Side-chain substitutions in a minibinder against a Bacillus DUF7507 protein

The target, a DUF7507 domain-containing protein from Bacillus, is represented by this sequence: ANSNSVTSTIRLANLQATKSVDKTFAEVGDVLTYTFALTNNGNVTANNVLLFDSIANGTSFVSNSVIVNGVTQPGATPASINIGSINANTTITASFQVVITSIPNPNPISNSASISYNFIVDPNAPPISKNTTSTTAFTQVNDANVISAKTVDRAFATVGDILTYT

The starting design is a minibinder of 80 residues: SMVEATITVKMDKIPKDLLEKMEKFLRNIKKILEKKNEVEYLTWEKKSDSKFEIKLESFPVIIKQILSTVEGMVETELKK

Computed backbone of the complex, before any changes:
Amino acid sequence: ANSNSVTSTIRLANLQATKSVDKTFAEVGDVLTYTFALTNNGNVTANNVLLFDSIANGTSFVSNSVIVNGVTQPGATPASINIGSINANTTITASFQVVITSIPNPNPISNSASISYNFIVDPNAPPISKNTTSTTAFTQVNDANVISAKTVDRAFATVGDILTYT
Amino acid sequence: SMVEATITVKMDKIPKDLLEKMEKFLRNIKKILEKKNEVEYLTWEKKSDSKFEIKLESFPVIIKQILSTVEGMVETELKK
């Protein structure tokens, strides 16, 4: 239940960020699309939201692929993506693409983003600055081995294979 | 919050190259996830020539990514 009055006496913005990738297993030459969901679980608007994502060795950024809230951001790069403001209880989506140009080292490719923002509690005081990090997205790039094909039973999961409670 | 999962690979016989690829991936991802505190444990074991088992406690999004990666490796093995 959300009947606790403590939440109404604490004023803050609180961003949580999820990073996902469209391919977790890929080949050299494939395009990867990274998608970020930024959710403000606070009760104050998050302002000046910037997303920083260092692209992995073995990939190249696809020019003009940055999209924020459904709108293409020409000239933007993952070095600093301007998200803007995120209202309380609102989620903003951003995305960009890379192409895999070589076998990465290390493999898998592992990317997470840093997010900076600020918010105002007391209008007579300086804004409060905060940083957070997205969840990790990873892609294993196939290392180009010759593998014999086999016909197999591929029952990978039963009930409980993904979720087990103790 | 984190949950526990078991991922099982079953094949008539797991080719040595596939086994090596899966183990290398798991070693590498374990280091990444532990450094970021995104896994409580990640372990694996060849149960037999036909069965390979992965056990972990992590976030559902991480578990899904590991599953999807392993599925991709197996599918590539089966197709070439």

The site combines strands and loops of the target. Around the target's Phe138 gather Phe25 and Ile29 from the binder's first helix and Ile62, Gln65 and Ile66 from its second. Nearby, the binder's Glu38 and Ser68 form hydrogen bonds with the target's Thr136 and Thr24, respectively, while its first strand pairs with the target backbone at Thr164. All structures and outcomes described here are computed predictions, and none has been measured. Each round modifies the best design so far, called the working design.

The first round changes Glu4 to Asp, Lys21 to Gln and Ile29 to Val, and the binder is predicted to bind about as before. Asp4 loses the strand's backbone hydrogen bond to the target's Thr164. Where Lys21 only brushed the target's Asn142, Gln21 donates or accepts a hydrogen bond there and rests against Ala144. The smaller Val29 still reaches the target's Phe138. Gain and loss may cancel, and the starting design is retained.

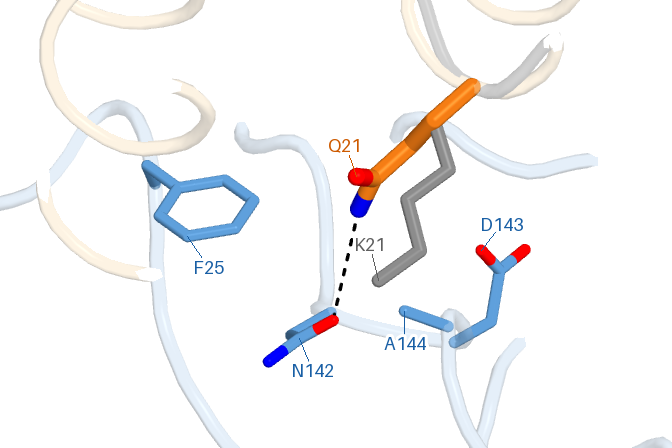
Lys21 to Gln near the target's Asn142 and Ala144, with the old binder overlaid on the new pose, the old side chain gray, the new one orange and target residues blue. Each close-up shows one of several predicted models, with close polar atoms joined by dashes; a bond that most other predictions lack is treated as absent in the text.

The Lys80 to Arg variant is expected to show binding on par with the working design. Lysine at this terminal position grazes the target's Ile147, and arginine extends similarly faint contact to Ala149 and Thr151. Although the binder's Asp12 gains a backbone hydrogen bond with the target's Phe156, the exchange preserves charge at a peripheral position and is not kept.

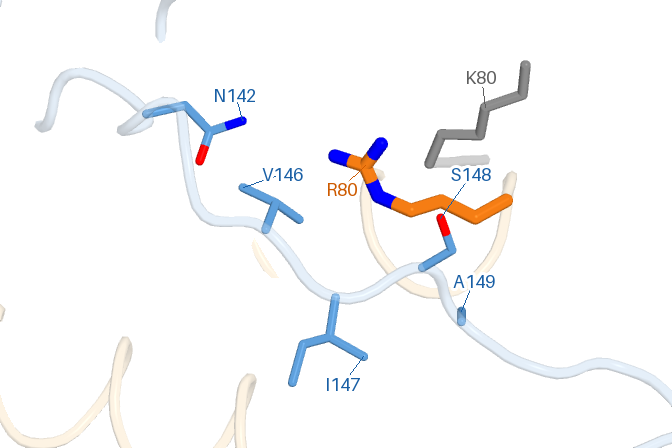
Lys80 to Arg, with the target's Val146, Ile147, Ser148 and Ala149.

Following Leu78 to Ile, the target is predicted to be bound about as well as before. Marginal contact with the target's Arg154 becomes a hydrogen bond involving the backbone, which an aliphatic side chain could not itself supply. Leu78 stays.

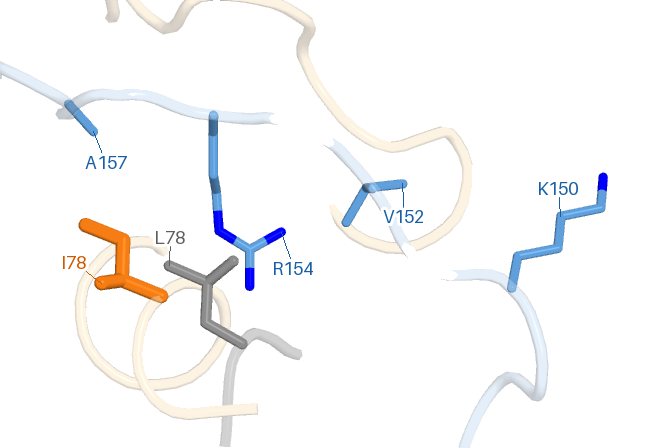
Leu78 to Ile, with the target's Lys150, Val152, Arg154 and Ala157.

The binder with Asn28 to Asp and Met73 to Gln is expected to bind less avidly than the working design. Asn28 donated a hydrogen bond, apparently, to the backbone of the target's Asn107, a role that a charged aspartate cannot fill. Met73 lay against the target's Phe25 and Gln140, and glutamine is a more polar neighbor for an aromatic ring. Either change could be responsible, but the variant has no reliable modelled pose to examine. Both are discarded.

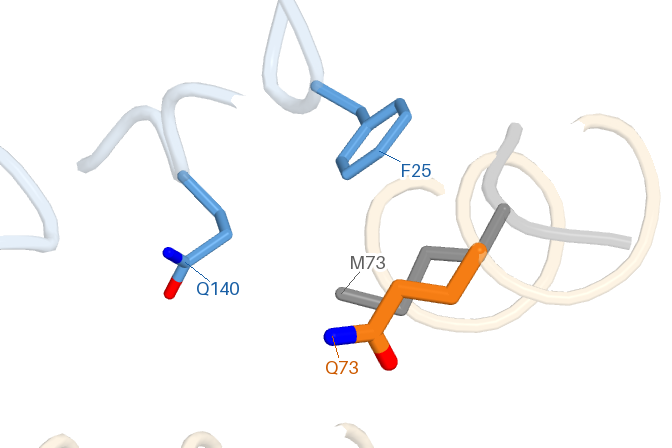
Met73 to Gln, with the target's Phe25 and Gln140.

The next round evaluates Leu78 to Met, and predicted binding is about as strong as that of the working design. The longer, flexible side chain settles against the target's Arg154 and Ala157, where leucine hardly reached Arg154. Position 78 thus seems indifferent among these hydrophobic residues, and leucine remains.

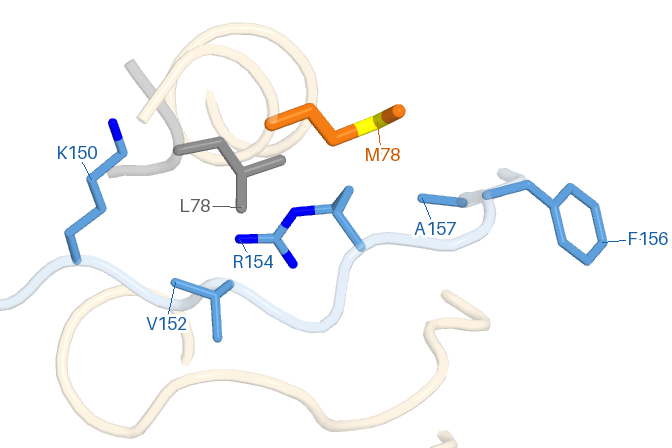
Leu78 to Met, with the target's Val152, Arg154, Phe156 and Ala157.

With Leu67 changed to Lys, the binder is predicted to bind the target more readily. Neither residue holds a persistent contact with the target in this comparison, so the contacts do not explain the gain. A charged side chain may simply suit this part of the second helix better than a hydrophobic one. Lys67 enters the working design.

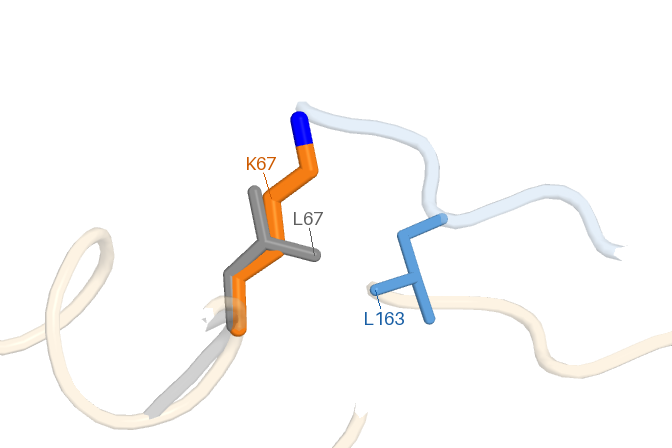
Leu67 to Lys near the target's Leu163, with the old binder overlaid on the new pose.

The variant combining Thr6 to Tyr, Ile62 to Gly and Glu77 to Ala is expected to show far weaker binding than the working design. Tyr6 gains packing against the target's Ile162, and Ala77 trades a faint contact with Arg154 for a backbone hydrogen bond to Ala149. Gly62, however, all but loses the contact that isoleucine made with the target's Phe138. Glycine removes hydrophobic surface and tends to destabilize helices, making it a plausible cause, though it is not tested alone. None of the three is kept.

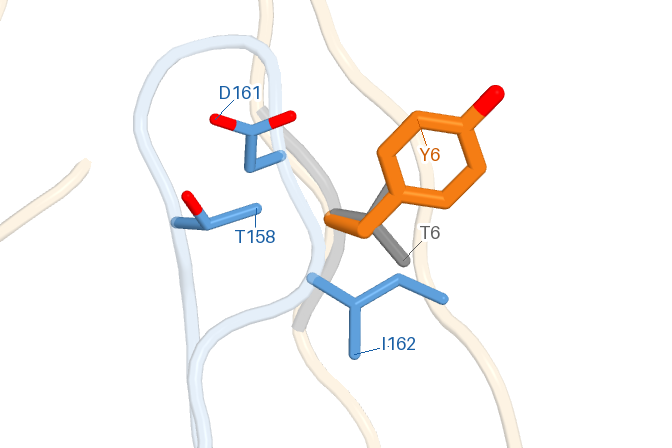
Thr6 to Tyr, with the target's Thr158, Asp161 and Ile162 and the old binder overlaid on the new pose.

Following Thr76 to His and Lys80 to Arg, the target is predicted to be bound better than by the working design. Thr76 only skimmed the target's Phe25 and Asn142. Histidine, whose ring offers both a flat face and polar nitrogens, lies against that phenylalanine and forms hydrogen bonds with the target's Glu27 and Asn142. Position 80 merely shifts its faint contact from the target's Val152 to Lys150. Since Arg80 alone was neutral in the starting design, His76 is the likelier contributor. Both are carried forward.

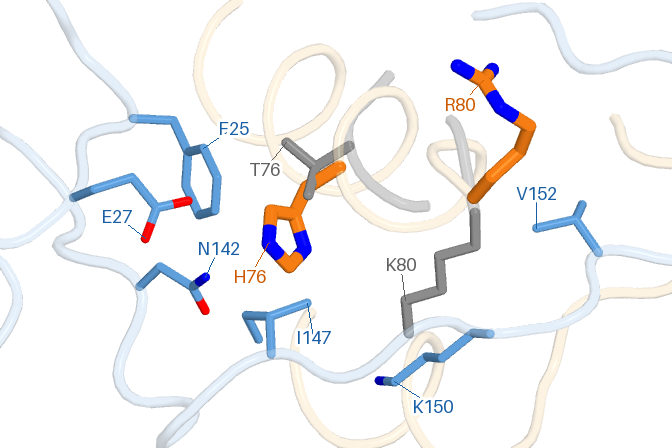
Thr76 to His and Lys80 to Arg, with the target's Phe25, Glu27, Asn142, Lys150 and Val152.

The binder with Asp12 to Glu, Lys36 to His and Lys79 to Arg is expected to bind about as avidly as the working design. Asp12 formed hydrogen bonds with the backbone of the target's Ala155 and Phe156, whereas the longer glutamate only brushes that loop. His36, like the lysine it replaces at this stage, is in marginal contact with the target's Ser112 and Thr136, and Arg79 just reaches Val152. The lost hydrogen bonds carry no evident net cost, and the working design stands.

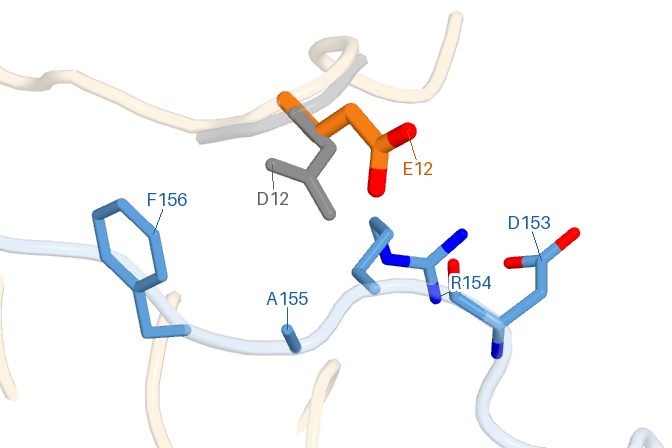
Asp12 to Glu, with the target's Asp153, Arg154, Ala155 and Phe156.

Asp12 to Glu and Lys36 to His are then evaluated as a pair, and this binder is predicted to bind about as strongly as the working design. Glu12 again lacks the hydrogen bonds but packs against the target's Phe156, and His36 remains peripheral. Elsewhere, the binder's Glu38 gains contact with the target's Thr135, while its Lys24 loses a salt bridge to Asp143. The pair is not adopted.

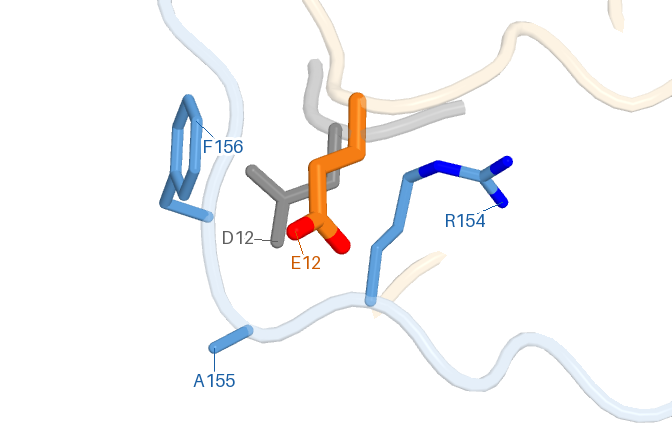
Asp12 to Glu, with the target's Arg154, Ala155 and Phe156.

With only Lys79 changed to Arg, the binder is predicted to bind as before. Lysine has no lasting contact here, and arginine merely grazes the target's Lys150, which offers no complementary charge. The working design is unchanged.

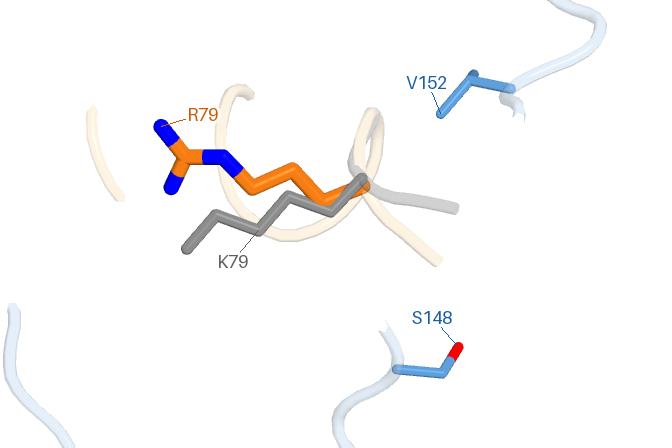
Lys79 to Arg, with the target's Ser148 and Val152.

The variant carrying Lys36 to His, Ile66 to Leu and Lys79 to Arg is expected to show stronger binding than the working design. His36 stays marginal, Arg79 makes no lasting contact, and Leu66 touches the target's Phe138 less than isoleucine did. The binder's Glu38 and His76 gain packing against the target's Thr135 and Asn142, respectively, while Lys24 loses its salt bridge and Met73 its contact with the target's Gln140. These shifts do not readily explain the improvement. Leu66 is the only substitution not already seen in a neutral variant, and leucine favors helices more than isoleucine does, but the benefit may depend on the combination. All three are carried forward.

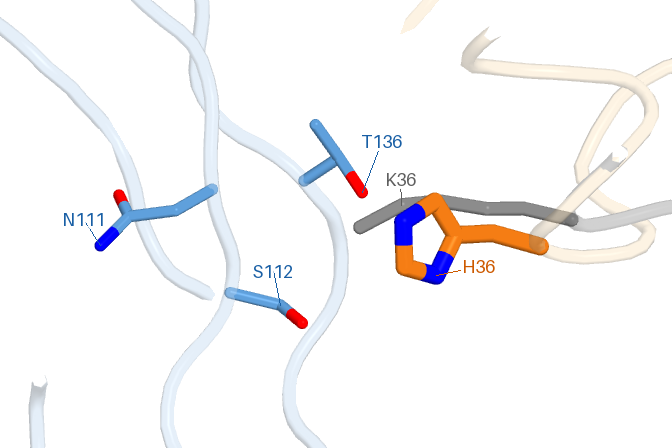
Lys36 to His, with the target's Asn111, Ser112 and Thr136.

Following Glu4 to Tyr, Ser68 to Phe and Glu71 to Lys, the target is predicted to be bound far worse than by the working design. Tyr4 preserves the backbone pairing with the target's Thr164 and adds packing there, and Lys71 lies against Val159 as glutamate did. Phe68, however, loses serine's hydrogen bond and close fit to the target's Thr24. The binder's Lys67 and Val70 also lose contact with the target's Gly160 and Val159, respectively. A bulky ring in place of a small hydroxyl may displace the second helix, although the other changes, including the charge reversal, could contribute. All are discarded.

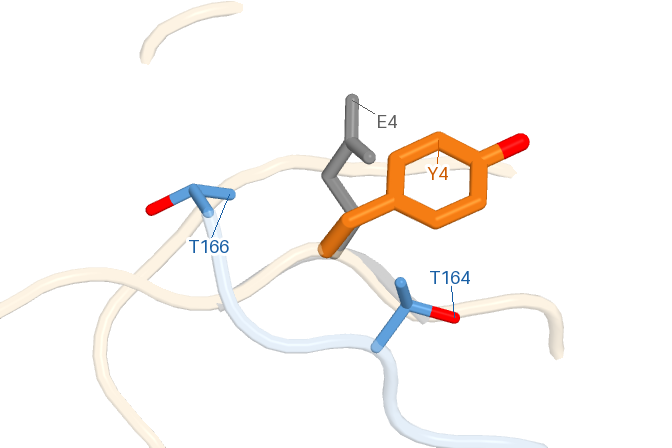
Glu4 to Tyr, with the target's Thr164 and Thr166.

The binder with Lys67 to Arg is expected to bind about as avidly as the working design. By this stage Lys67 lies along the target's Val159, Gly160 and Asp161, forming a salt bridge with the aspartate. Arginine holds none of these contacts steadily, which suggests that a charged, polar side chain matters more here than the particular bridge. Lysine is retained.

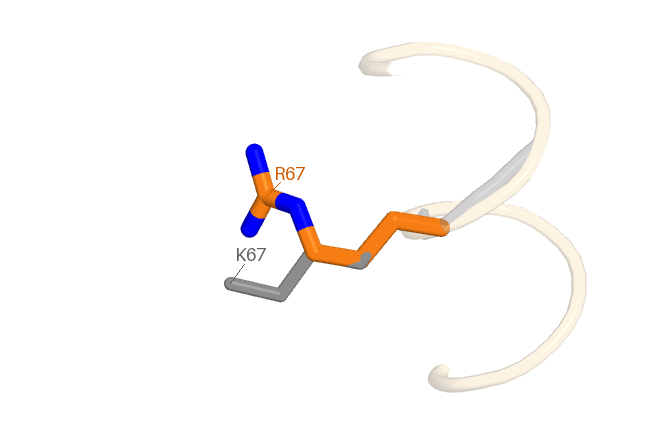
Lys67 to Arg, with the old binder overlaid on the new pose and no target residue close enough to be drawn.

Ile29 to Tyr and Arg80 to Glu are evaluated together, and this binder is predicted to bind far more weakly than the working design. No dependable pose emerges, so the explanation rests on the old contacts. Ile29 sat against the target's Phe138, where valine was tolerated but a large, hydroxyl-bearing ring may not fit. Arg80 only brushed the target's Ala149, though an effect of reversing its charge cannot be excluded. Neither substitution is kept.

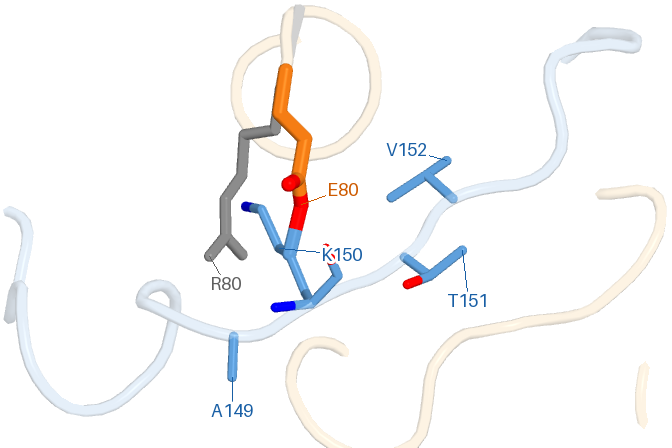
Arg80 to Glu, with the target's Ala149, Lys150, Thr151 and Val152.

With Glu20 changed to Asp and Glu77 to Arg, the binder is predicted to bind about as before. Position 20 has no lasting target contact with either residue. Arg77 gives up the salt bridge that glutamate now makes with the target's Arg154 and only skims Lys150 and Thr151, while the binder's Ile63 gains contact with the target's Leu163. That bridge appears dispensable, and the working design stands.

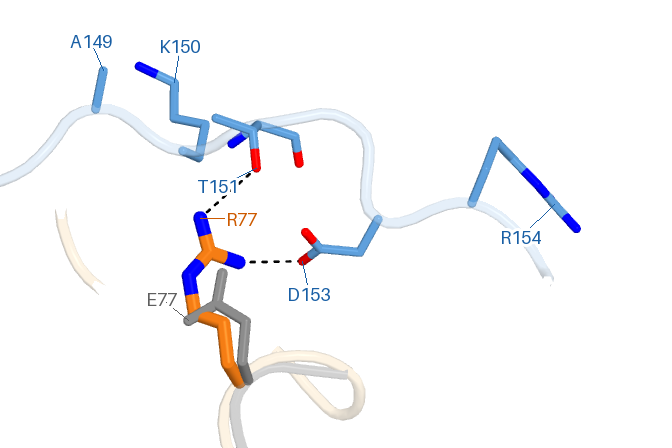
Glu77 to Arg, with the target's Lys150, Thr151, Asp153 and Arg154.

The best design overall comes from the twelfth round and carries His36, Leu66, Lys67, His76, Arg79 and Arg80. It has a confidently modelled interface and is predicted to bind far better than the starting design. Its sequence is: SMVEATITVKMDKIPKDLLEKMEKFLRNIKKILEKHNEVEYLTWEKKSDSKFEIKLESFPVIIKQLKSTVEGMVEHELRR

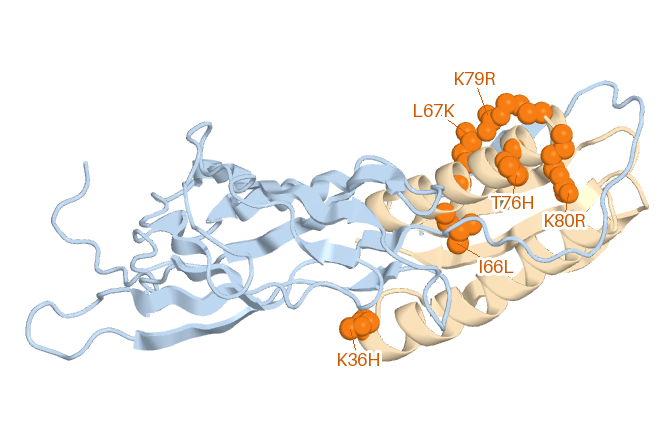
The final complex, with the target pale blue, the binder pale orange and side chains that differ from the start as orange spheres.

The predictions favor a binder that surrounds the target's Phe138 with hydrophobic side chains, namely Phe25, a compact aliphatic residue at 29 and Ile62, supported by polar contacts from Glu38 and Gln65. They also favor Asn28 at the target's Asn107, the small Ser68 at its Thr24, and Met73 and His76 against its Phe25, with the histidine also hydrogen bonding to Asn142. The binder's first strand pairs through residues 4, 6, 8 and 10 with the target backbone from Thr164 to Thr158, while Val70, Glu71 and Val74 cover the target's Val159. Lysine or arginine is preferred to leucine at binder position 67, and Leu66 is favored in the company of His36 and Arg79, whereas positions 78 to 80 tolerate conservative exchanges. The changes to avoid, each implicated only within a combination, are glycine at 62, large aromatic rings at 29 or 68, aspartate at 28 and glutamine at 73.